A tyrosine on a loop beside a run of β-strands is the landmark of this site, with hydrophobic side chains, arginines and lysines around it. The target is a putative type IV pilus assembly PilZ protein from Megalodesulfovibrio gigas, and the binder is a 72-residue minibinder.

Target sequence: MHTFFADPQGMVTIVCPHCSRERRIDAARYKQGKKPLLVTCSCGHRFESHLELRQAPRKRVQLAGEYTHLETQERDELLIQNLSLTGMRFSIPDPHDVRMGDRLRVSFVLETPLRPTITRELEITGISRQVIHGRFTNAPARDADLGFYLMSQPQD

Starting binder: SMVPEYANAAGVAREILTLAGLPGLAPEADRVFIDERDPDIVIVTFKSGVYLIFRWDGETAELLARRRRPRQ

Modelled complex:
């Protein structure tokens, strides 16, 4: 089962877990409480999906991770301060030359019992002093581990 | 592209067909597809190759068309 969340416009991007092909749909027009959907991608892969009208949860976190700059191959540590299925807010403690529009590959370990490693590509969408915002660019709803982590109550 | 359908086709088809006054067709139903542009439009296929198009809002179902799939 893969859960896909609506964006602020109420649109959901369904992503094939096999080939990463995407389809953007208006989630509010589907009967969410009736049955899970079965999606067949043109690549031949079939998967069950759930469309969630509520926006993906954001979680305030303190997760260490690392990045690789996709153009320069620079590697360094980063500190994640806020995380969602669609992006993250982070800082880079050491001196760096990360700029708007840069593409990074980021990797971090979730603090759940299985400690899964999450690897994502992202594009830099905002820089303010030491705070950097990035949007995930490669199928933001592809990993059940991240989705589960974000839906967990941080203080339950 | 991606084509959505209901995973529990038998249960969903039985509900739609019953609402539309056609409960006797439910055992022969195969799959239930959702229209690309209007999710209230659903297509119930049958093993025979016939398919029925409904407008289904969750409470009522209206048969809109009956078609047959081309051979091949």
């Amino acid at each position: 089962m893969h859960t896909f969340f609506a964006d602020p416009q109420g649109m959901v991007t369904i992503v094939c877990p096999h080939c990463s092909r995407e389809r953007r749909i208006d989630a509010a027009r589907y009967k969410q409480g009736k049955k899970p959907l079965l999606v067949t991608c043109s690549c031949g892969h079939r998967f069950e999906s759930h469309l969630e009208l509520r926006q993906a949860p954001r979680k305030r976190v303190q997760l260490a991770g690392e990045y690789t700059h996709l153009e320069t191959q620079e590697r360094d540590e980063l500190l994640i301060q806020n995380l969602s299925l669609t992006g993250m807010r982070f800082s880079i403690p050491d001196p760096h030359d990360v700029r708007m529009g840069d593409r990074l590959r980021v990797s971090f370990v979730l603090e759940t019992p299985l400690r899964p490693t999450i690897t994502r590509e992202l594009e830099i969408t905002g820089i303010s002093r030491q705070v950097i915002h990035g949007r995930f660019t490669n199928a933001p709803a592809r990993d059940a581990d991240l989705g589960f982590y974000l839906m967990s109550q941080p203080q339950d | 592209s991606m084509v959505p359908e209901y995973a529990n086709a038998a249960g969903v088809a039985r509900e739609i067909l019953t609402l539309a006054g056609l409960p006797g067709l439910a055992p022969e139903a195969d799959r239930v597809f959702i229209d690309e542009r209007d999710p209230d439009i659903v297509i119930v296929t049958f093993k025979s190759g016939v398919y029925l198009i409904f407008r289904w809002d969750g409470e009522t179902a209206e048969l809109l068309a009956r078609r047959r799939r081309p051979r091949q």

All the structures here are predicted, and every change in binding is a computer's judgment of those structures, with nothing measured.

At the start, the binder's first strand pairs with a strand of the target. Binder S1, V3, E5 and A7 make backbone hydrogen bonds with target S42, T40, L38 and P36, respectively. Further along, binder I34 and the loop after it meet the landmark tyrosine, target Y30, and its neighbors. Each variant is built on the best design so far and compared with it.

The first variant combines P4F and E36K. Binder P4, in the first strand, only grazes target R23, Y30, L38 and V39, while the backbone of loop residue E36 hydrogen-bonds to target R23. If the binder takes on these edits, its predicted engagement with the target is greatly enhanced, and both are carried forward. F4 packs against target R23, I25, Y30 and V39, and K36 keeps the backbone bond, though binder M2 loses touch with target V15. The phenyl ring probably fills space that proline left empty, but the two edits are not tested apart.

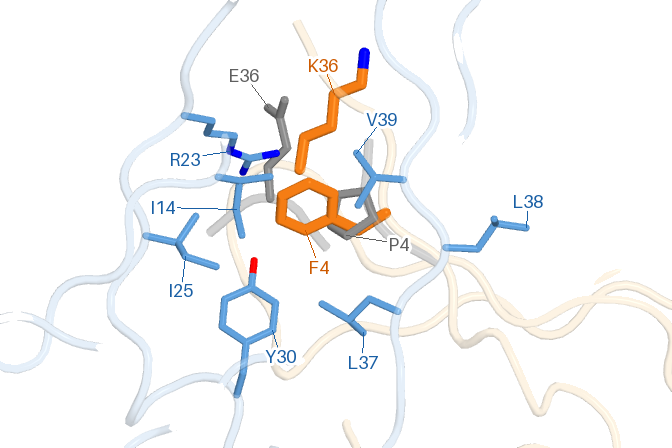
P4F and E36K near target R23, I25, Y30 and V39, with old side chains gray, new ones orange and target residues blue. Here and below, any dashes link polar atoms that lie close in one sampled model; the text follows the consensus of the predictions, so the two can differ.

Next come S1G, M2N and A7T. Binder S1 bonds to target S42, and A7 bonds to and rests on target P36. Binder M2 lies among target I14, C16, R21, E22, R23 and V39, with a backbone bond to R23. In this mutant, predicted binding is sharply diminished. No reliable bound arrangement emerges, so there are no new contacts to read. A short, polar asparagine seems a poor substitute for methionine's long nonpolar chain, though the other edits may contribute.

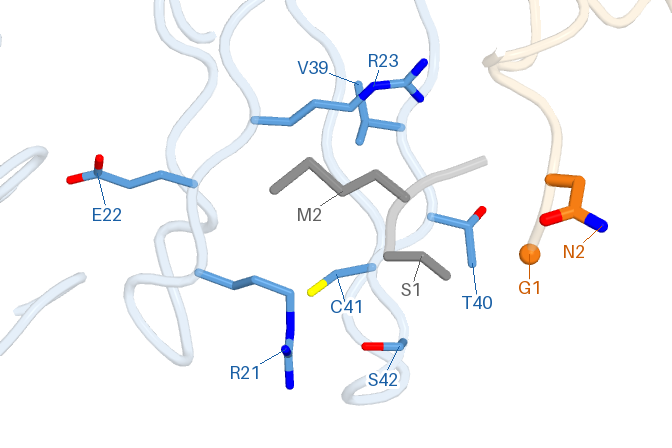
M2N and S1G, laid onto the earlier design's pose, near target R21, E22, R23 and S42.

Another variant carries E5L, V12W and I34F. Binder E5 pairs with and packs against target L38 and forms a salt bridge with target R46. Binder V12, in the first helix, brushes target K35, and I34, in the second strand, leans on target Y30. For this binder, the edits are predicted to hinder binding severely, and the complex cannot be placed with confidence. Losing the salt bridge while adding bulky rings could account for that.

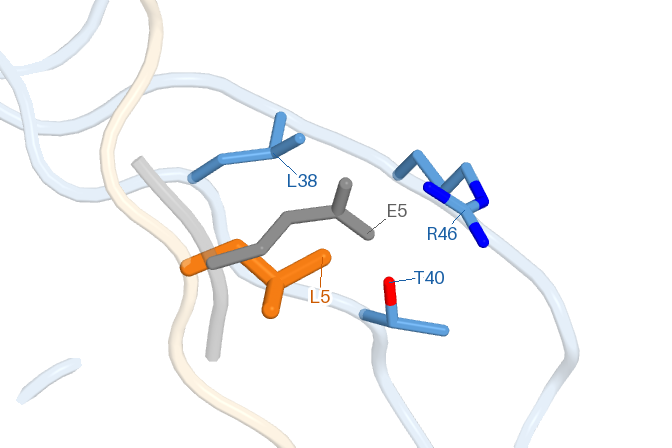
E5L beside target L38, T40 and R46.

F4W comes with D57Q. Binder F4 sits against target R23, I25, Y30 and V39, while loop residue D57 hardly reaches target Q32. Given these edits, the model expects diminished binding. W4 keeps target I25 and V39 but trades R23 and Y30 for I14 and L37, and binder M2 loses its backbone bond to target R23. Q57 remains marginal. The larger ring probably has to sit differently, disturbing the nearby methionine.

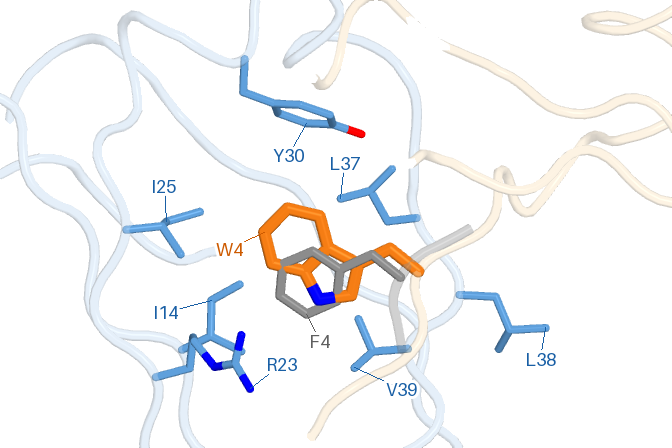
F4W among target I14, R23, I25, Y30, L37 and V39.

A10P, D30E and T60R alter the binder's first helix, second strand and a loop, at positions with no steady target contact. With these edits, engagement is likely to be preserved, and the best design so far stands. The new residues also stay clear of the target, which presumably explains the lack of change.

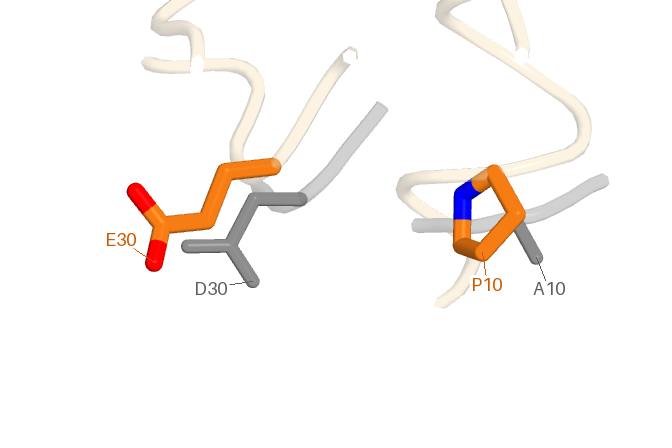
A10P and D30E, with no target residue close enough to be drawn.

V12W is now paired with P39Y. Binder V12 skims target K35, and loop residue P39 rests on target R29 and Y30. This mutant's computed binding is diminished. W12 packs against target Q32 and K35, while Y39 keeps the proline's partners and adds target D26. The added contacts do not explain the decline, although proline's rigidity may have helped shape the loop.

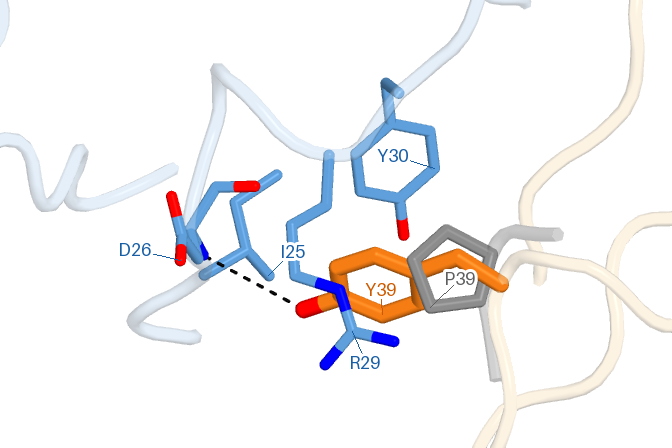
P39Y near target I25, D26, R29 and Y30.

The next pair is V3S and G58Q. Binder V3 pairs backbone to backbone with target T40, and loop residue G58 lies just within reach of target Q32. The pair is predicted to be about neutral for binding and is not kept. S3 makes the same bond, and Q58 only brushes target K31. A bond made by the backbone can evidently survive this change of side chain.

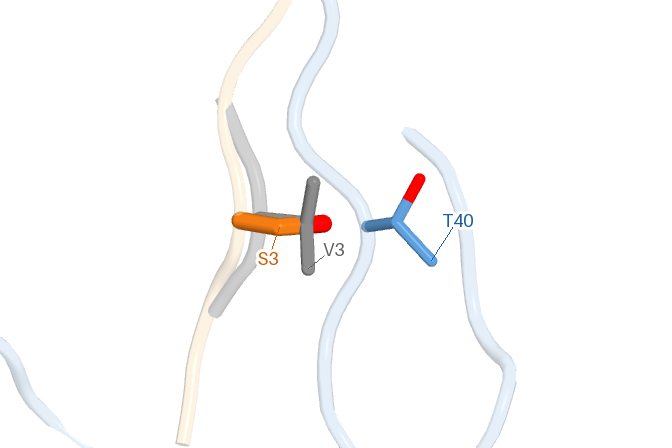
V3S beside target T40.

F4W returns with K36L and D57S. Binder F4 occupies the patch between target R23, I25, Y30 and V39, K36 bonds through its backbone to target R23, and D57 grazes target Q32. Here the model expects greatly diminished binding. W4 loses target R23 but also reaches I14, L37 and L51. L36 and S57 make only glancing contact, while binder D40 gains packing on target K31. Neither binder M2 nor position 36 now bonds to target R23, which suggests that extra hydrophobic contact cannot make up for a looser hold on that arginine.

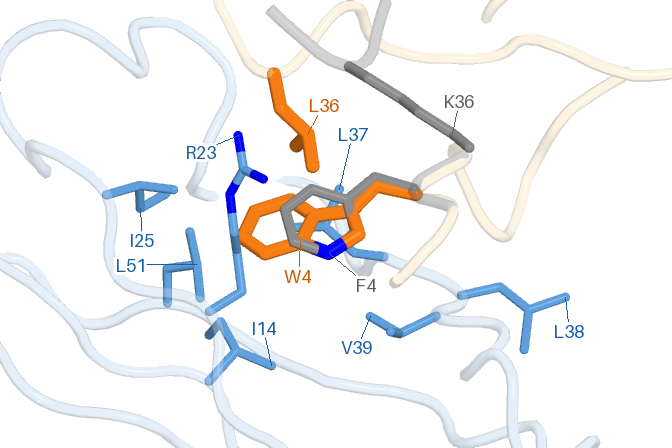
F4W and K36L near target I14, R23, I25, L37, V39 and L51.

M2Q, F4Y and E5S all fall in the binder's first strand, where M2 nestles by target I14 and C16, F4 covers target I25 and V39, and E5 pairs with the charge of target R46. If the binder takes them on, its engagement will likely be badly impaired. The model finds no convincing placement. Adding polar groups at both packing positions while removing the salt bridge may leave the strand too little to hold on with.

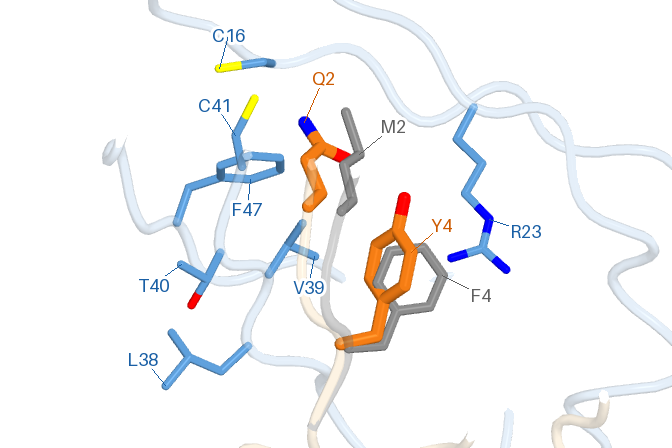
M2Q and F4Y, laid onto the earlier design's pose, near target C16, R23, V39 and F47.

M2V is joined by R31D. Binder M2 stretches across the target from I14 to R23, and R31, in the second strand, sits near the like charge of target R46. Predicted binding falls steeply in this mutant, with no dependable pose. An acid might seem a natural partner for target R46, but any benefit is hidden here. Valine may simply be too short to replace methionine.

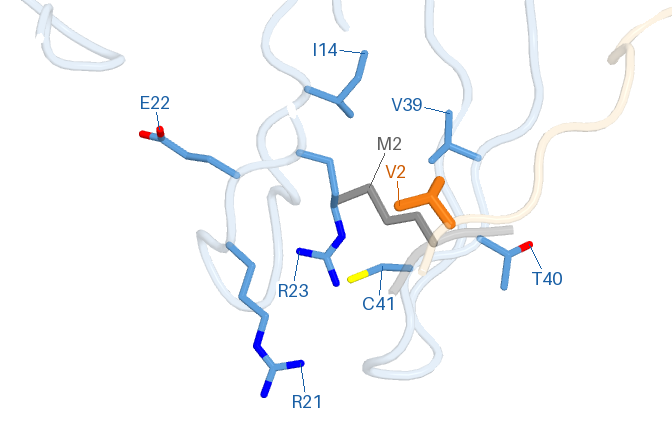
M2V near target I14, R21, E22, R23 and V39.

E5Y, R31M and G58D follow. Binder E5 contacts target L38 and R46, R31 lies close to that same arginine, and G58 skims target Q32. These edits are predicted to hinder binding. Y5 retains the backbone bond and packing with target L38 but has no salt bridge, M31 makes no steady contact, and D58 grazes target K31. Removing the like-charge pairing apparently does not offset the lost attraction to target R46.

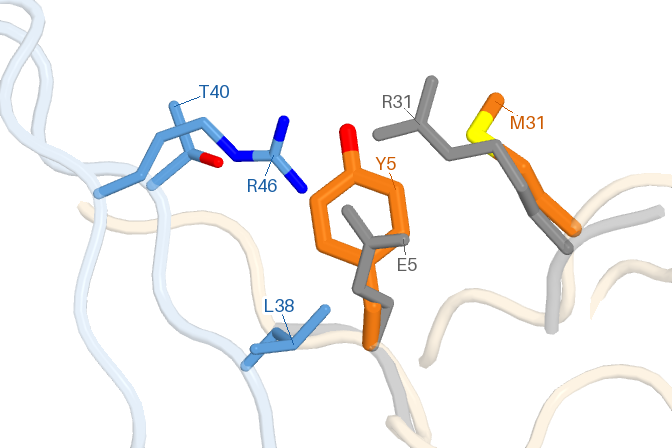
E5Y and R31M near target L38, T40 and R46.

Y6V and E15R both change residues that meet target K35. Binder Y6 packs against it and target L37, and E15, in the first helix, forms a salt bridge with it. Given this pair, the model expects much weaker binding and cannot settle on a pose. Valine offers less surface than tyrosine, and arginine would repel the lysine, so either edit could be responsible.

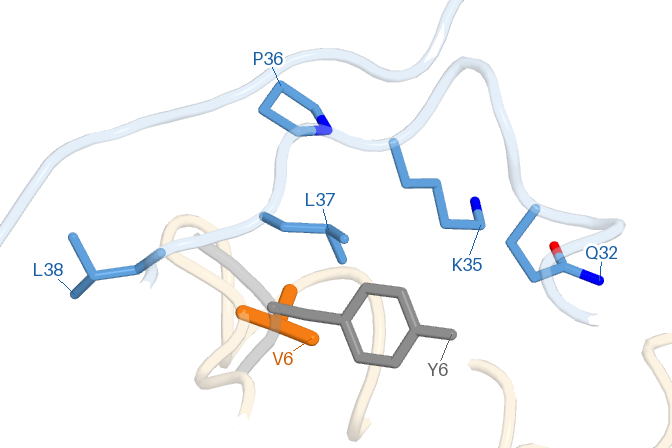
Y6V, laid onto the earlier design's pose, near target K35, P36 and L37.

E15D, R31K and I34F each keep the side chain's chemical class. Binder E15 bridges to target K35, R31 is near target R46, and I34 rests on target Y30. With them, predicted engagement is heavily impaired. The shorter D15 hardly reaches the lysine, K31 of the binder has no steady contact, and F34 adds target L37. Binder F4 exchanges target Y30 for I14. Binder M2 and K36 lose their bonds to target R23, and K36 now lies against that like charge. The new ring may be crowding F4, on top of the lost salt bridge.

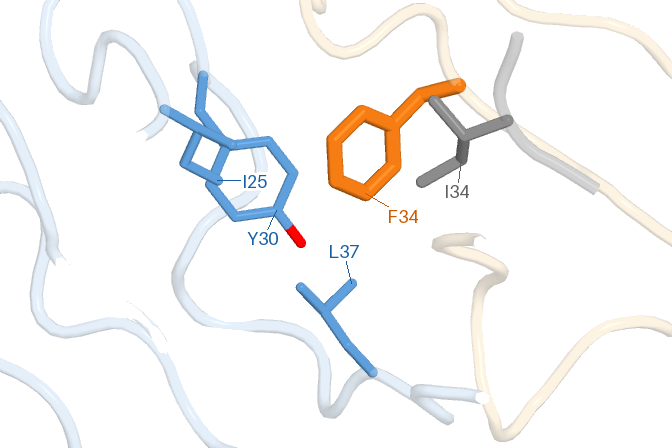
I34F among target I25, Y30 and L37.

M2Q appears again, with E5F and V12N. Binder M2 lies against target I14, C16 and R23, E5 engages target L38 and R46, and V12 brushes target K35. The mutant's computed binding is far weaker, and no trustworthy complex forms. Glutamine is about as long as methionine but polar, and phenylalanine cannot form a salt bridge, so the strand may lose support at both positions.

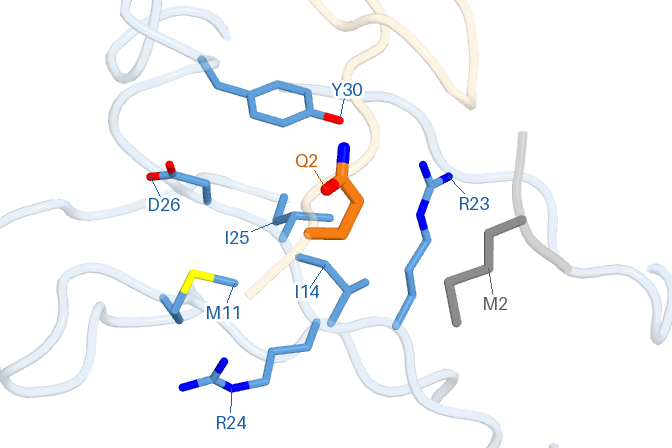
M2Q, laid onto the earlier design's pose, near target I14, R23, I25 and Y30.

M2D and E5M swap the chemistry of the binder residue lodged by target C16 and V39 and the one paired with target R46. The swap is predicted to hinder binding greatly, leaving the pose unresolved. It probably suits neither place, putting a charge where methionine packed and taking one away from beside the arginine.

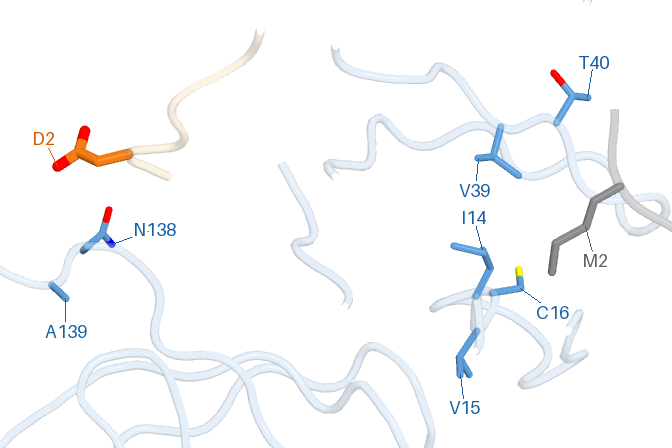
M2D, laid onto the earlier design's pose, near target I14, V15, C16 and V39.

Another set is F4S, V12I and D38N. Binder F4 packs on target R23, I25, Y30 and V39, V12 lightly touches target K35, and loop residue D38 forms a salt bridge with target R29. Given these edits, expected binding is much diminished, with no credible placement. Serine would leave the ring's space largely empty and asparagine would give up the charge pair, and both may matter.

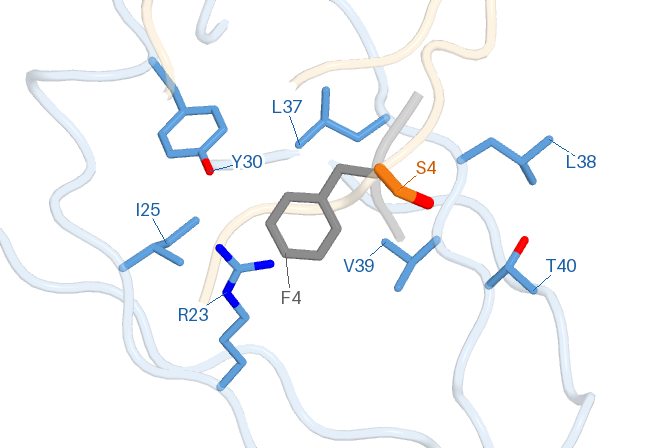
F4S, laid onto the earlier design's pose, near target R23, I25, Y30 and V39.

M2I, E5Y and K36L come together. Binder M2 and K36 both bond through their backbones to target R23, with M2 also packing around it, and E5 bridges to target R46. If the binder adopts all three, its engagement will likely be severely impaired. The pose is again uncertain. Isoleucine is hydrophobic but branched, so methionine's reach and flexibility may count, though E5Y and K36L have each appeared in other variants predicted to be weaker.

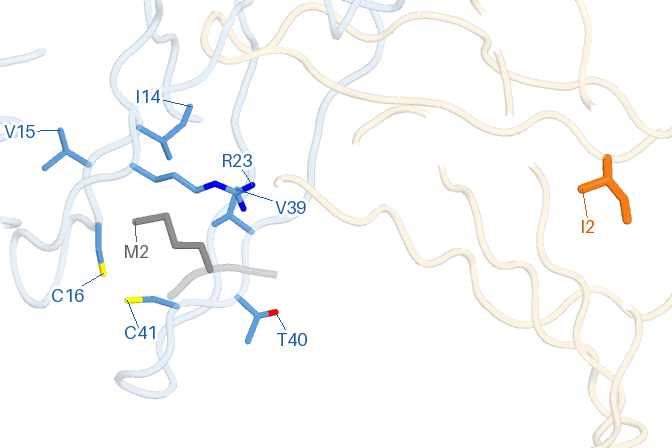
M2I, laid onto the earlier design's pose, near target I14, C16, R23 and V39.

N8D, D30E and E62V lie in a binder loop, the second strand and the fifth strand, and none of the old residues steadily touches the target. In this mutant, predicted binding is greatly enhanced, and all three edits are carried forward. The new residues make no steady contact either, so the contacts do not explain the gain. An effect on the binder's own fold is possible. D30E also appeared in a neutral variant, and no single edit can be credited.

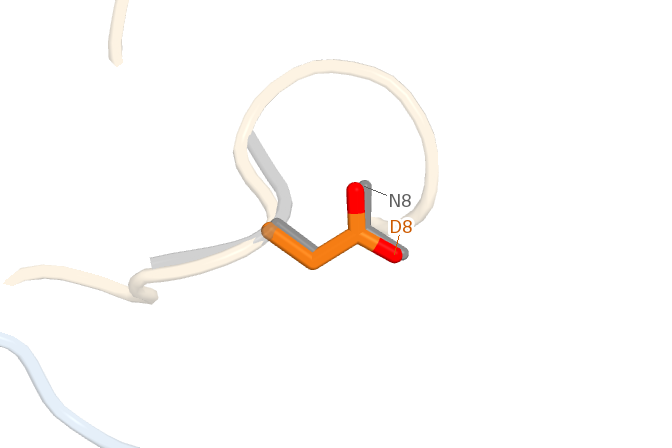
N8D, with no target residue close enough to be drawn.

S1N, V3L and I34Y are made on this updated design. Binder S1 and V3 hydrogen-bond to target S42 and T40, and I34 packs against target Y30. For this binder, the set is predicted to hinder binding greatly. N1 and L3 keep their bonds, while Y34 stays on target Y30, adds L37 and bonds to the backbone of target D26. Binder M2 gains target C41, and binder V12 packs on target K35. These contacts do not account for the drop, but every variant with an aromatic ring at binder position 34 fares much worse, hinting that space there is limited.

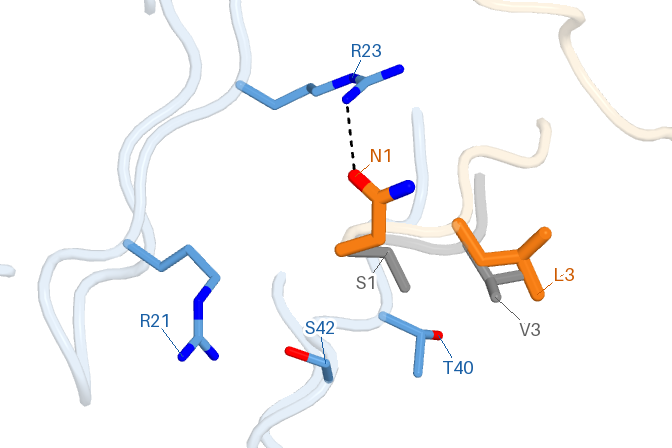
S1N and V3L near target R21, R23, T40 and S42.

The best design overall carries P4F, N8D, D30E, E36K and E62V. Its interface is modelled with confidence, and it is predicted to bind far better than the starting design.

Final binder: SMVFEYADAAGVAREILTLAGLPGLAPEAERVFIDKRDPDIVIVTFKSGVYLIFRWDGETAVLLARRRRPRQ

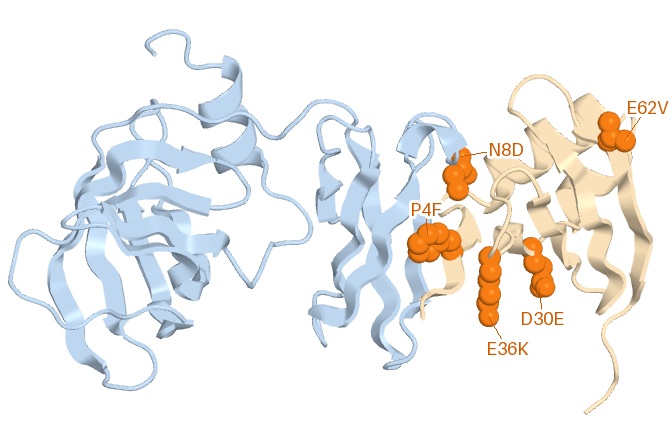
The whole final complex, with the target pale blue, the binder pale orange and the side chains that differ from the start as orange spheres.

The predictions favor a binder whose first strand pairs with target P36, L38, T40 and S42. Along that strand they favor a long, unbranched, nonpolar methionine at binder position 2, packed by target I14, C16 and V39, and phenylalanine at position 4, against target R23, I25, Y30 and V39. They also favor glutamate at binder position 5 for target R46 and tyrosine at position 6 for target K35 and L37. Position 3 works through its backbone and tolerates serine.

Around the strand, the favored design answers the target's positive charges with acids: binder E15 for target K35, and binder D38 and D40 for target R29 and K31. Binder I34 and P39 rest against target Y30, binder W56 packs on target K31 and K35, and the backbones of binder M2 and K36 hold target R23.

Because the edits came in groups, the cautions are inferences. The predictions argue against polar or branched replacements at binder position 2, a larger ring or a polar residue at position 4, aromatic rings at position 34, and removing or shortening the acids that form salt bridges. They also show that added contact need not improve a design, and that positions away from the interface deserve testing too.